Engineer: The target is a HicA family toxin of a type II toxin-antitoxin system, from Candidatus Daviesbacteria: MPKIYTPKQVLSKFKKLGFVEDRQSGSHKILFHPQTQARAVIPVHIKELPKGTFAAILRESKITKKEFERV

The starting nanobody, numbered sequentially along its chain, is: EVQLVESGGGTVQPGGSLRLSCEVSGTDDEILAMGWDRQAPGKQRELVATIPVYISINYADSVKGRFAISRDKDKNTVYLEMNNLKPEDTAVYYCDVILYDPEDDEAYMSWGQGTQVTVSS

Computed backbone of the complex, before any changes:
């Protein structure tokens, strides 16, 4: 079942997956996983993430949807 | 304060084996991942293996099939079984941990002082 996530929800889940906030770059927050060096770039000035944008976040960060939903 | 205590390093001949251990103590914060990095002389620190709680285990390509990471969550201890060791595995090996601070809703990293592994040819 597709679910729509907010930037706040995605940020919180990535932190519980072990991603650490690097800094905010304009309209985006940049997180990275300190052990794997994977990066997540999350837009924060929108109310809801479009599904394509959410899929791109997961792909760039190398997090599967199953892993994301565990937290 | 978070403390990481590493053990098991040493000197071995090529083809030998070592088992590294690291115990995390001094915190009630949730452990999100444990892992091992290494730094050889004149080289940058590089990932060896990580065992995250919610993400798949990951290995550097150079150690796949030879090294195995495992965890004993009852003791907050991570292990690295190193087999078929090669001279290029010579490095200081660092234990690291990612923890979750629920008060600040932040993940953070801590790491140990390192243990020397030397594979002499």
């Amino acid at each position: 079942m597709p679910k729509i996530y907010t930037p706040k929800q995605v940020l919180s889940k990535f932190k519980k997956l072990g991603f650490v906030e690097d800094r905010q770059s304009g309209s985006h927050k940049i997180l990275f996983h300190p052990q794997t060096q994977a990066r997540a770039v999350i837009p924060v000035h929108i109310k809801e993430l479009p599904k394509g944008t959410f899929a791109a976040i997961l792909r760039e960060s190398k997090i599967t949807k199953k892993e994301f939903e565990r937290v | 304060e978070v403390q990481l205590v590493e053990s098991g390093g040493g000197t071995v001949q090529p083809g030998g084996s070592l088992r590294l251990s690291c115990e995390v103590s001094g915190t009630d914060d949730e452990i999100l991942a444990m892992g091992w990095d290494r730094q050889a002389p004149g080289k940058q620190r590089e990932l060896v293996a990580t065992i995250p709680v919610y993400i798949s285990i990951n290995y550097a390509d150079s150690v796949k099939g030879r090294f195995a990471i495992s965890r004993d969550k009852d003791k907050n201890t991570v292990y690295l079984e190193m087999n078929n060791l090669k001279p290029e595995d010579t490095a200081v090996y660092y234990c690291d941990v990612i923890l979750y601070d629920p008060e600040d809703d932040e993940a953070y990293m801590s790491w140990g002082q390192g243990t020397q592994v030397t594979v002499s040819s």

How does it sit?

Analyst: CDR2 meets the target's helical Leu17, Glu67 and Arg70. CDR3 covers target loop residues Gly18, Pro34 and Gln35, and its Glu106 forms a salt bridge with target Lys15. Every structure and effect here is computed, from comparisons of predicted complexes, and none is measured.

Engineer: What does M34F+D96Y do? Binder Met34 grazes target Gln35, and Asp96 hydrogen-bonds to it.

Analyst: Computed binding goes down sharply, and no reliable pose emerges. Two aromatic rings may crowd Gln35, though their effects can't be separated.

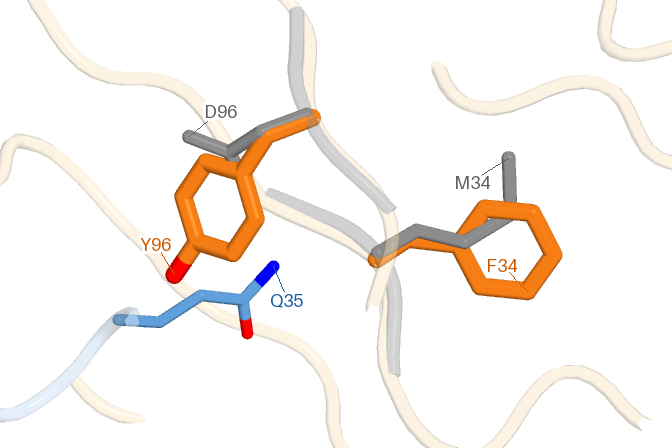
M34F+D96Y laid onto the parent's pose near target Gln35, with old side chains gray, new ones orange and target residues blue. Here and below, any dashes link polar atoms that lie close in one sampled model; a bond that most other predictions lack is treated as absent in the text.

Engineer: And L32I+Y54P? In CDR1, Leu32 rests against target Lys16 and Gly18. In CDR2, Tyr54 touches target Arg70 and Val71, with a backbone hydrogen bond to Arg70.

Analyst: This is expected to reduce affinity. Placement becomes uncertain, perhaps because proline removes the ring and constrains the backbone, though isoleucine could contribute.

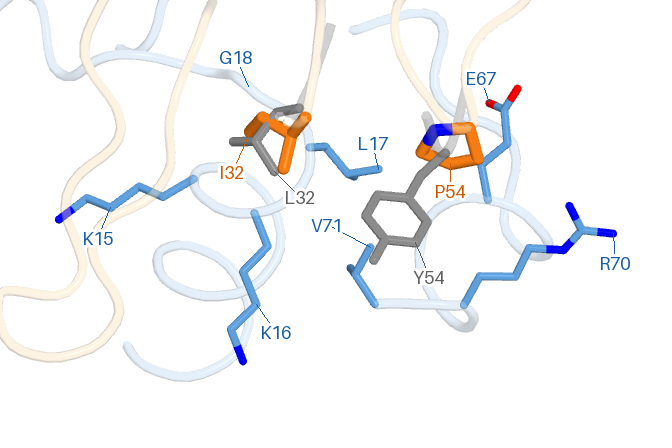
L32I+Y54P with target Lys16, Gly18, Arg70 and Val71.

Engineer: L32E+Y54Q+I55L changes those two again, plus Ile55, which nestles against target Leu17, Ile63 and Glu67.

Analyst: Computed binding falls a long way, with no dependable pose. Polar replacements at 32 and 54 probably give up hydrophobic contact.

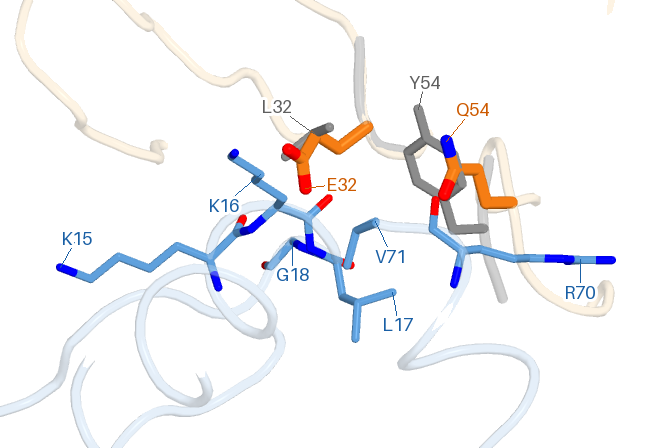
L32E+Y54Q laid onto the parent's pose beside target Lys16, Gly18, Arg70 and Val71.

Engineer: What about Y54F alone, at the ring touching target Arg70 and Val71?

Analyst: Computed binding is essentially unchanged, so Tyr54 stays. Phenylalanine keeps those contacts and the backbone bond, and reaches target Leu17. The hydroxyl appears dispensable.

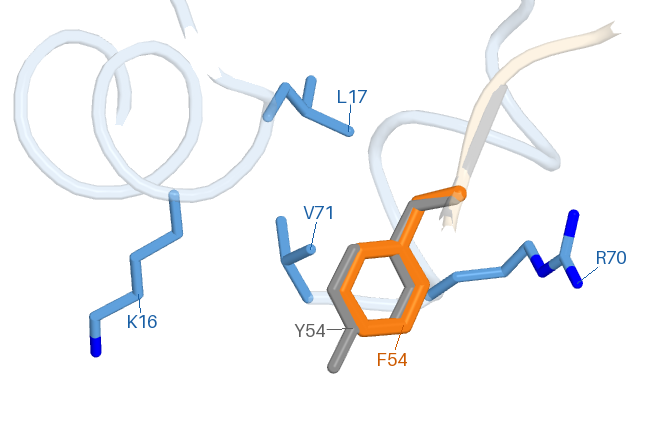
Y54F with target Leu17, Arg70 and Val71.

Engineer: D96G removes the CDR3 side chain that hydrogen-bonds to target Gln35.

Analyst: Computed binding holds level, and the substitution isn't kept. Gly96 bonds to Gln35 through its backbone, which may compensate for the missing carboxylate.

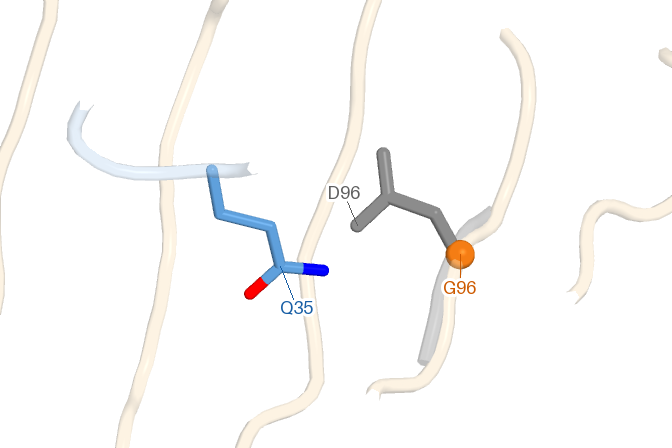
D96G beside target Gln35.

Engineer: How does G35R+Y100Q fare? Binder Gly35 lies at the fringe of target Gln35, and Tyr100 leans on target Lys16.

Analyst: Computed binding goes down, and the pose is unresolved. Arginine may lack room, or glutamine may cover the lysine's hydrocarbon stem less well than a ring.

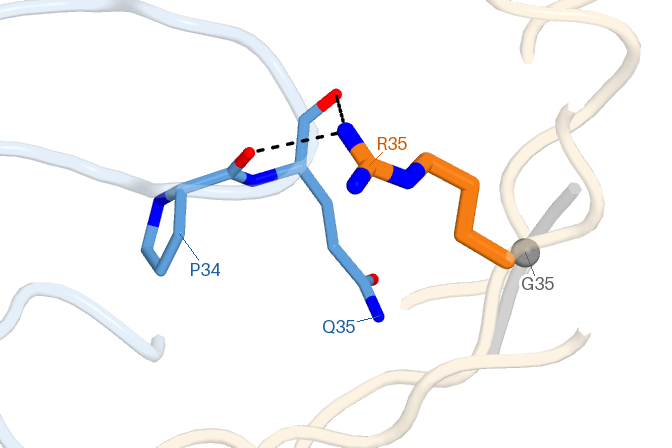
G35R near target Pro34 and Gln35.

Engineer: P52R+N58K changes two CDR2 residues with no lasting target contact.

Analyst: The pair is expected to enhance affinity and enters the parent sequence. Arg52 skims target His33, Gln35 and Thr36, while Lys58 lies against Thr36. Framework Leu47 also gains Thr36, Tyr100 gains target Lys15, and Met109 gains Gln35, though Thr50 keeps only its hydrogen bond there. The longer side chains plausibly extend the interface along this target loop, but neither earns separate credit.

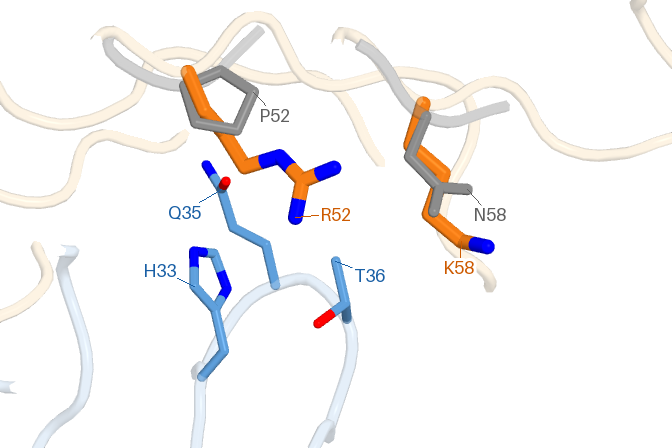
P52R+N58K with target His33, Gln35 and Thr36.

Engineer: Next is T50I+Y54F+I98M. Thr50 hydrogen-bonds to target Gln35, Tyr54 meets target Leu17, Arg70 and Val71, and Ile98 covers target Gly18, Pro34 and Gln35.

Analyst: A large loss of affinity is expected, with no credible pose. Y54F was neutral earlier, so suspicion falls on losing Thr50's hydroxyl or Ile98's branched shape.

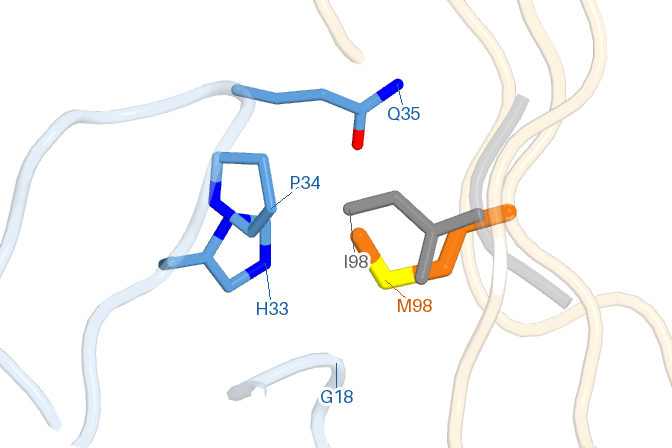
I98M with target Gly18, His33, Pro34 and Gln35.

Engineer: And I57T, at a CDR2 residue that makes no sustained contact?

Analyst: Computed binding goes up, and Thr57 joins the parent sequence. It makes no sustained contact either, and Met109 loses its contact with target Gln35. The contacts don't explain the gain.

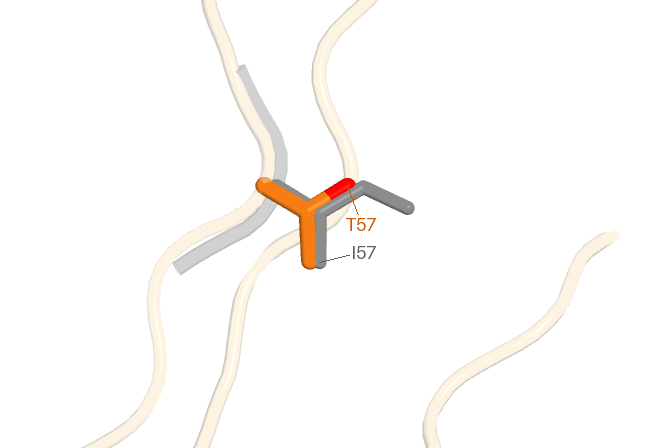
I57T, with no target residue close enough to be drawn.

Engineer: L32F enlarges the side chain resting on target Lys16.

Analyst: Computed binding drops steeply. The complex can't be placed with confidence, suggesting that the ring fits this spot less well than leucine.

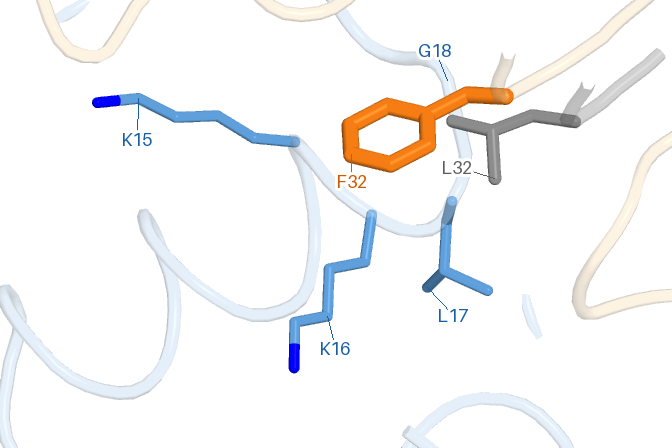
L32F beside target Lys15, Lys16, Leu17 and Gly18.

Engineer: R52K keeps the charge where Arg52 brushes target His33, Gln35 and Thr36. What happens?

Analyst: It is expected to reduce affinity greatly, and no clear pose remains. Positive charge alone seems insufficient. Arginine's reach or flat guanidinium group may matter, though such light contacts hardly explain the size of the loss.

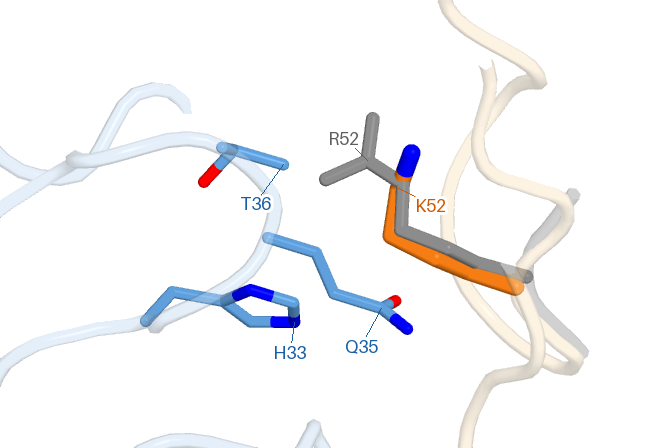
R52K with target His33, Gln35 and Thr36.

Engineer: R52Y+D96Y replaces that arginine and the aspartate bonded to target Gln35.

Analyst: Down goes computed binding, by a wide margin, without a trustworthy pose. Losing arginine could suffice, and Tyr96 may also be too bulky.

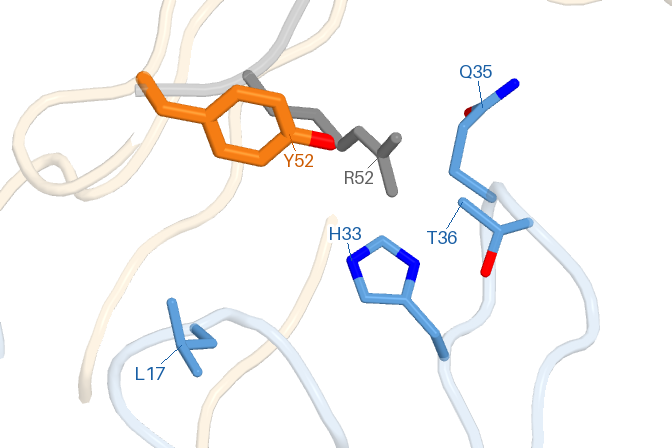
R52Y near target His33, Gln35 and Thr36.

Engineer: A33S adds a hydroxyl to a CDR1 residue just within reach of target Gln35.

Analyst: Computed binding goes down. Yet Ser33 hydrogen-bonds to Gln35, Thr50 sits closer against it, and Leu32 regains target Gly18. These contacts don't account for the loss; possibly the new bond fails to repay stripping water from the hydroxyl.

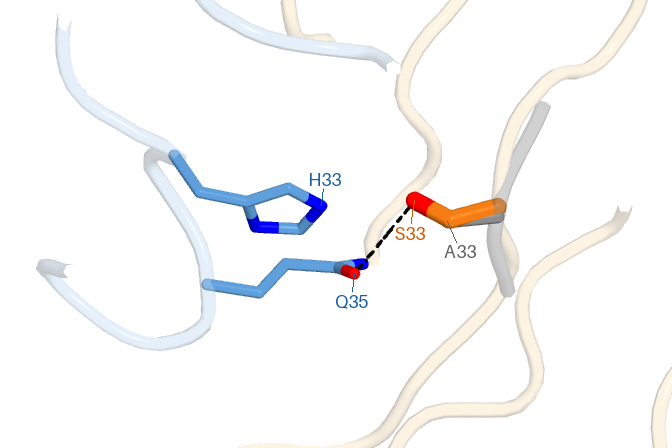
A33S with target His33 and Gln35.

Engineer: What of L32V+G35L? Leu32 contacts target Lys16, and binder Gly35 only borders target Gln35.

Analyst: The pair is expected to reduce affinity substantially, leaving the pose in doubt. Valine may fall short of Lys16, or leucine may crowd the space glycine leaves.

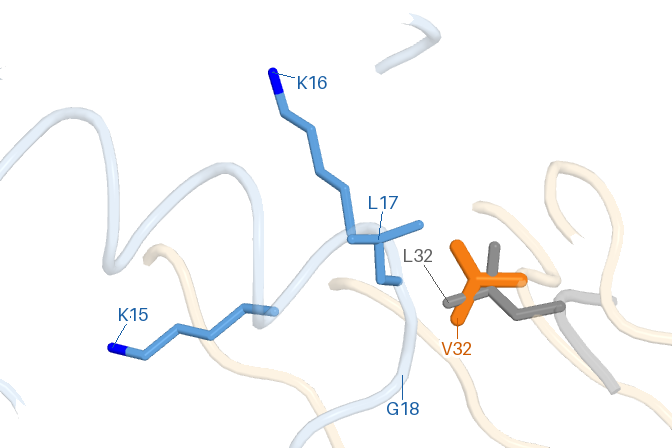
L32V beside target Lys16 and Gly18.

Engineer: G35Y+M109S changes that glycine and CDR3's Met109, which lies against target Pro34.

Analyst: Computed binding goes far down, with no settled arrangement. Bulk at binder position 35 is again suspect, but serine also offers the proline ring less surface.

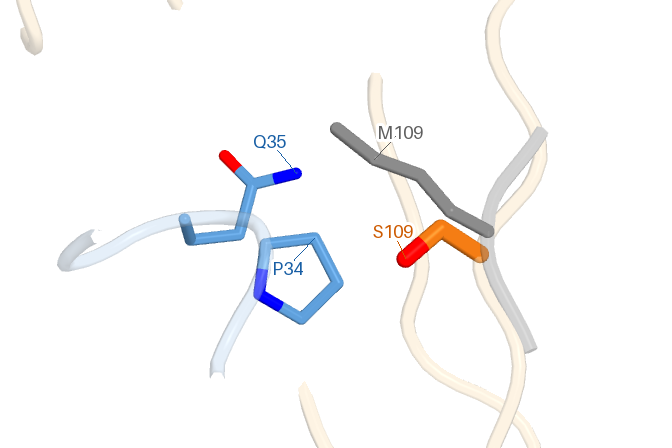
M109S near target Pro34 and Gln35.

Engineer: Consider R52P+Y54F+I55G. Arg52 skirts the target's Gln35 loop, Tyr54 touches target Leu17, Arg70 and Val71, and Ile55 meets target Leu17, Ile63 and Glu67.

Analyst: Expected affinity is much reduced, and the pose is unreliable. Glycine probably leaves a hydrophobic patch uncovered, on top of any cost of losing arginine.

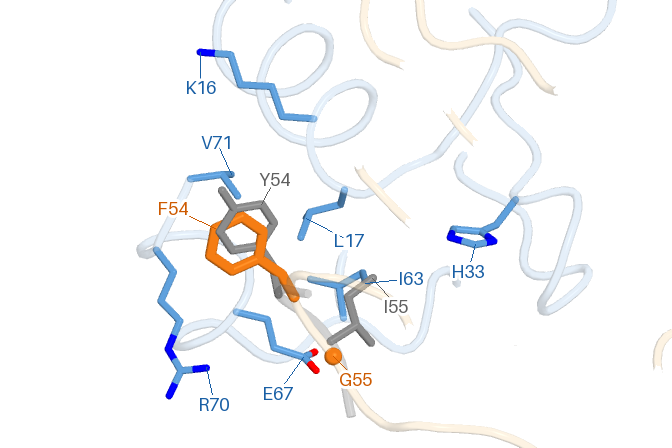
Y54F+I55G with target Leu17, Ile63, Glu67, Arg70 and Val71.

Engineer: And I55L+D96N+M109H? Ile55 covers that patch, Asp96 bonds to target Gln35, and Met109 touches target Pro34.

Analyst: Computed binding goes up, and all three enter the parent sequence. Leu55 keeps the same partners, Asn96 bonds to Gln35 through both side chain and backbone, and His109 lies against Pro34. A neutral amide able to donate and accept hydrogen bonds may suit glutamine, but no design isolates it.

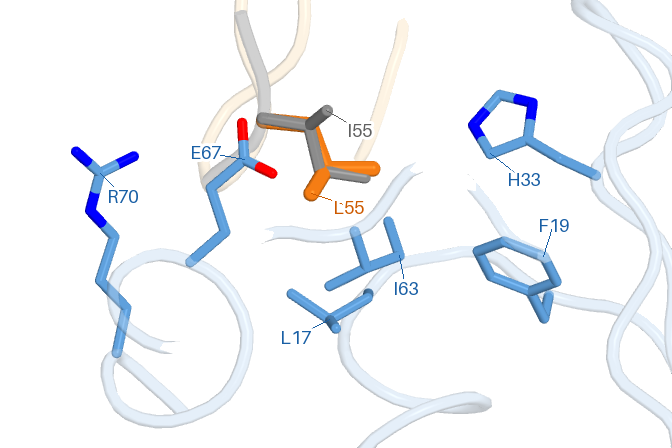
I55L with target Leu17, Ile63 and Glu67.

Engineer: R52P+K58N+Y108H restores two starting residues and alters CDR3. Arg52 lightly touches the target's Gln35 loop, Lys58 its Thr36, and Tyr108 its Val20.

Analyst: This is expected to reduce affinity markedly. Pro52 and Asn58 lose touch with the target, while His108 still grazes Val20. Leu47 loses target Gln35 and Thr36, and Ile98 loses target His33, although Leu32 gains target Gly18. That suggests Arg52 and Lys58 help seat the loop, with His108's share unknown.

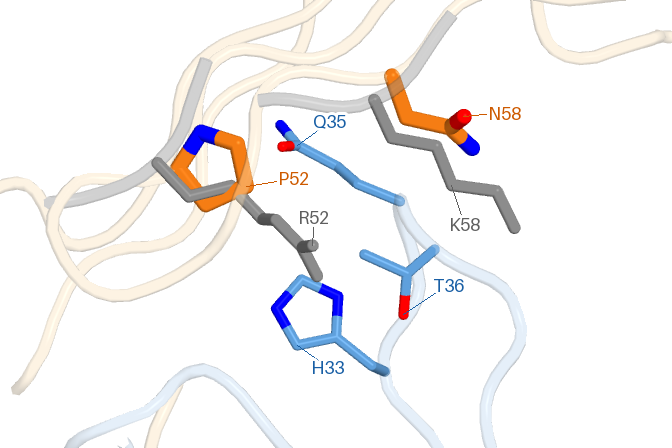
R52P+K58N with target His33, Gln35 and Thr36.

Engineer: How about A33K+T50S+R52L? Ala33 and Arg52 sit at the edge of target Gln35, while Thr50 presses against it and hydrogen-bonds.

Analyst: Computed binding declines heavily, with no convincing pose. Arginine's removal may be enough, and lysine could crowd Gln35 while serine gives less contact.

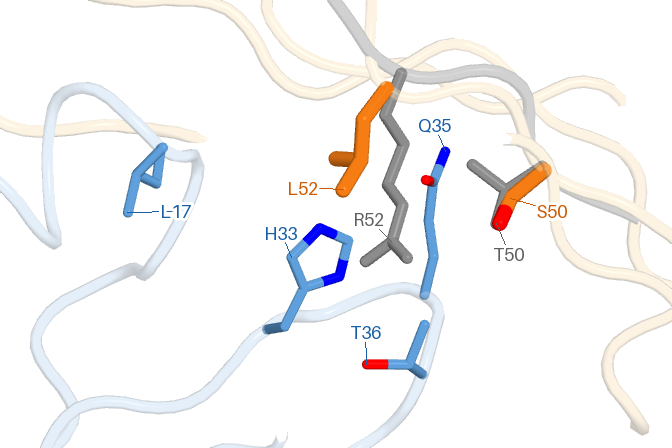
T50S+R52L laid onto the parent's pose near target His33, Gln35 and Thr36.

Engineer: Which design comes out best?

Analyst: The one carrying P52R+I55L+I57T+N58K+D96N+M109H, with a confidently predicted interface and computed binding far above the start: EVQLVESGGGTVQPGGSLRLSCEVSGTDDEILAMGWDRQAPGKQRELVATIRVYLSTKYADSVKGRFAISRDKDKNTVYLEMNNLKPEDTAVYYCNVILYDPEDDEAYHSWGQGTQVTVSS

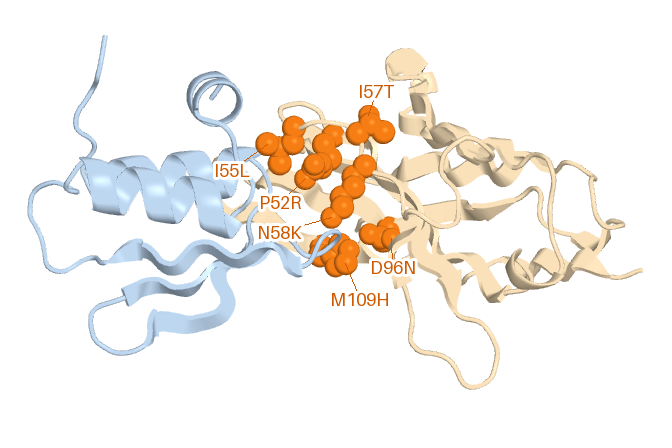
The whole final complex, target pale blue and binder pale orange, with side chains that differ from the start as orange spheres.

Engineer: So what does this target want from a binder?

Analyst: The predictions favor surrounding the target's loop from His33 to Thr36. Thr50 and Asn96 hydrogen-bond to Gln35, while Leu47, Ile98 and His109 supply contact surface. They favor arginine at 52, which lysine can't replace, alongside Lys58, and threonine at 57 for reasons that are unclear.

On the helical side, they favor an aromatic ring at 54 and leucine or isoleucine at 55 over target Leu17 and its neighbors. Leu32 and Tyr100 cover target Lys16, Glu106 pairs with target Lys15, and Asp105 hydrogen-bonds to target Ser12, though those two acids are never varied.

They discourage phenylalanine at 32, serine at 33 and losing Arg52. Bulky residues at binder positions 35 and 96, or stripping hydrophobic side chains from 54 and 55, also look unfavorable, though that evidence comes only from combined substitutions.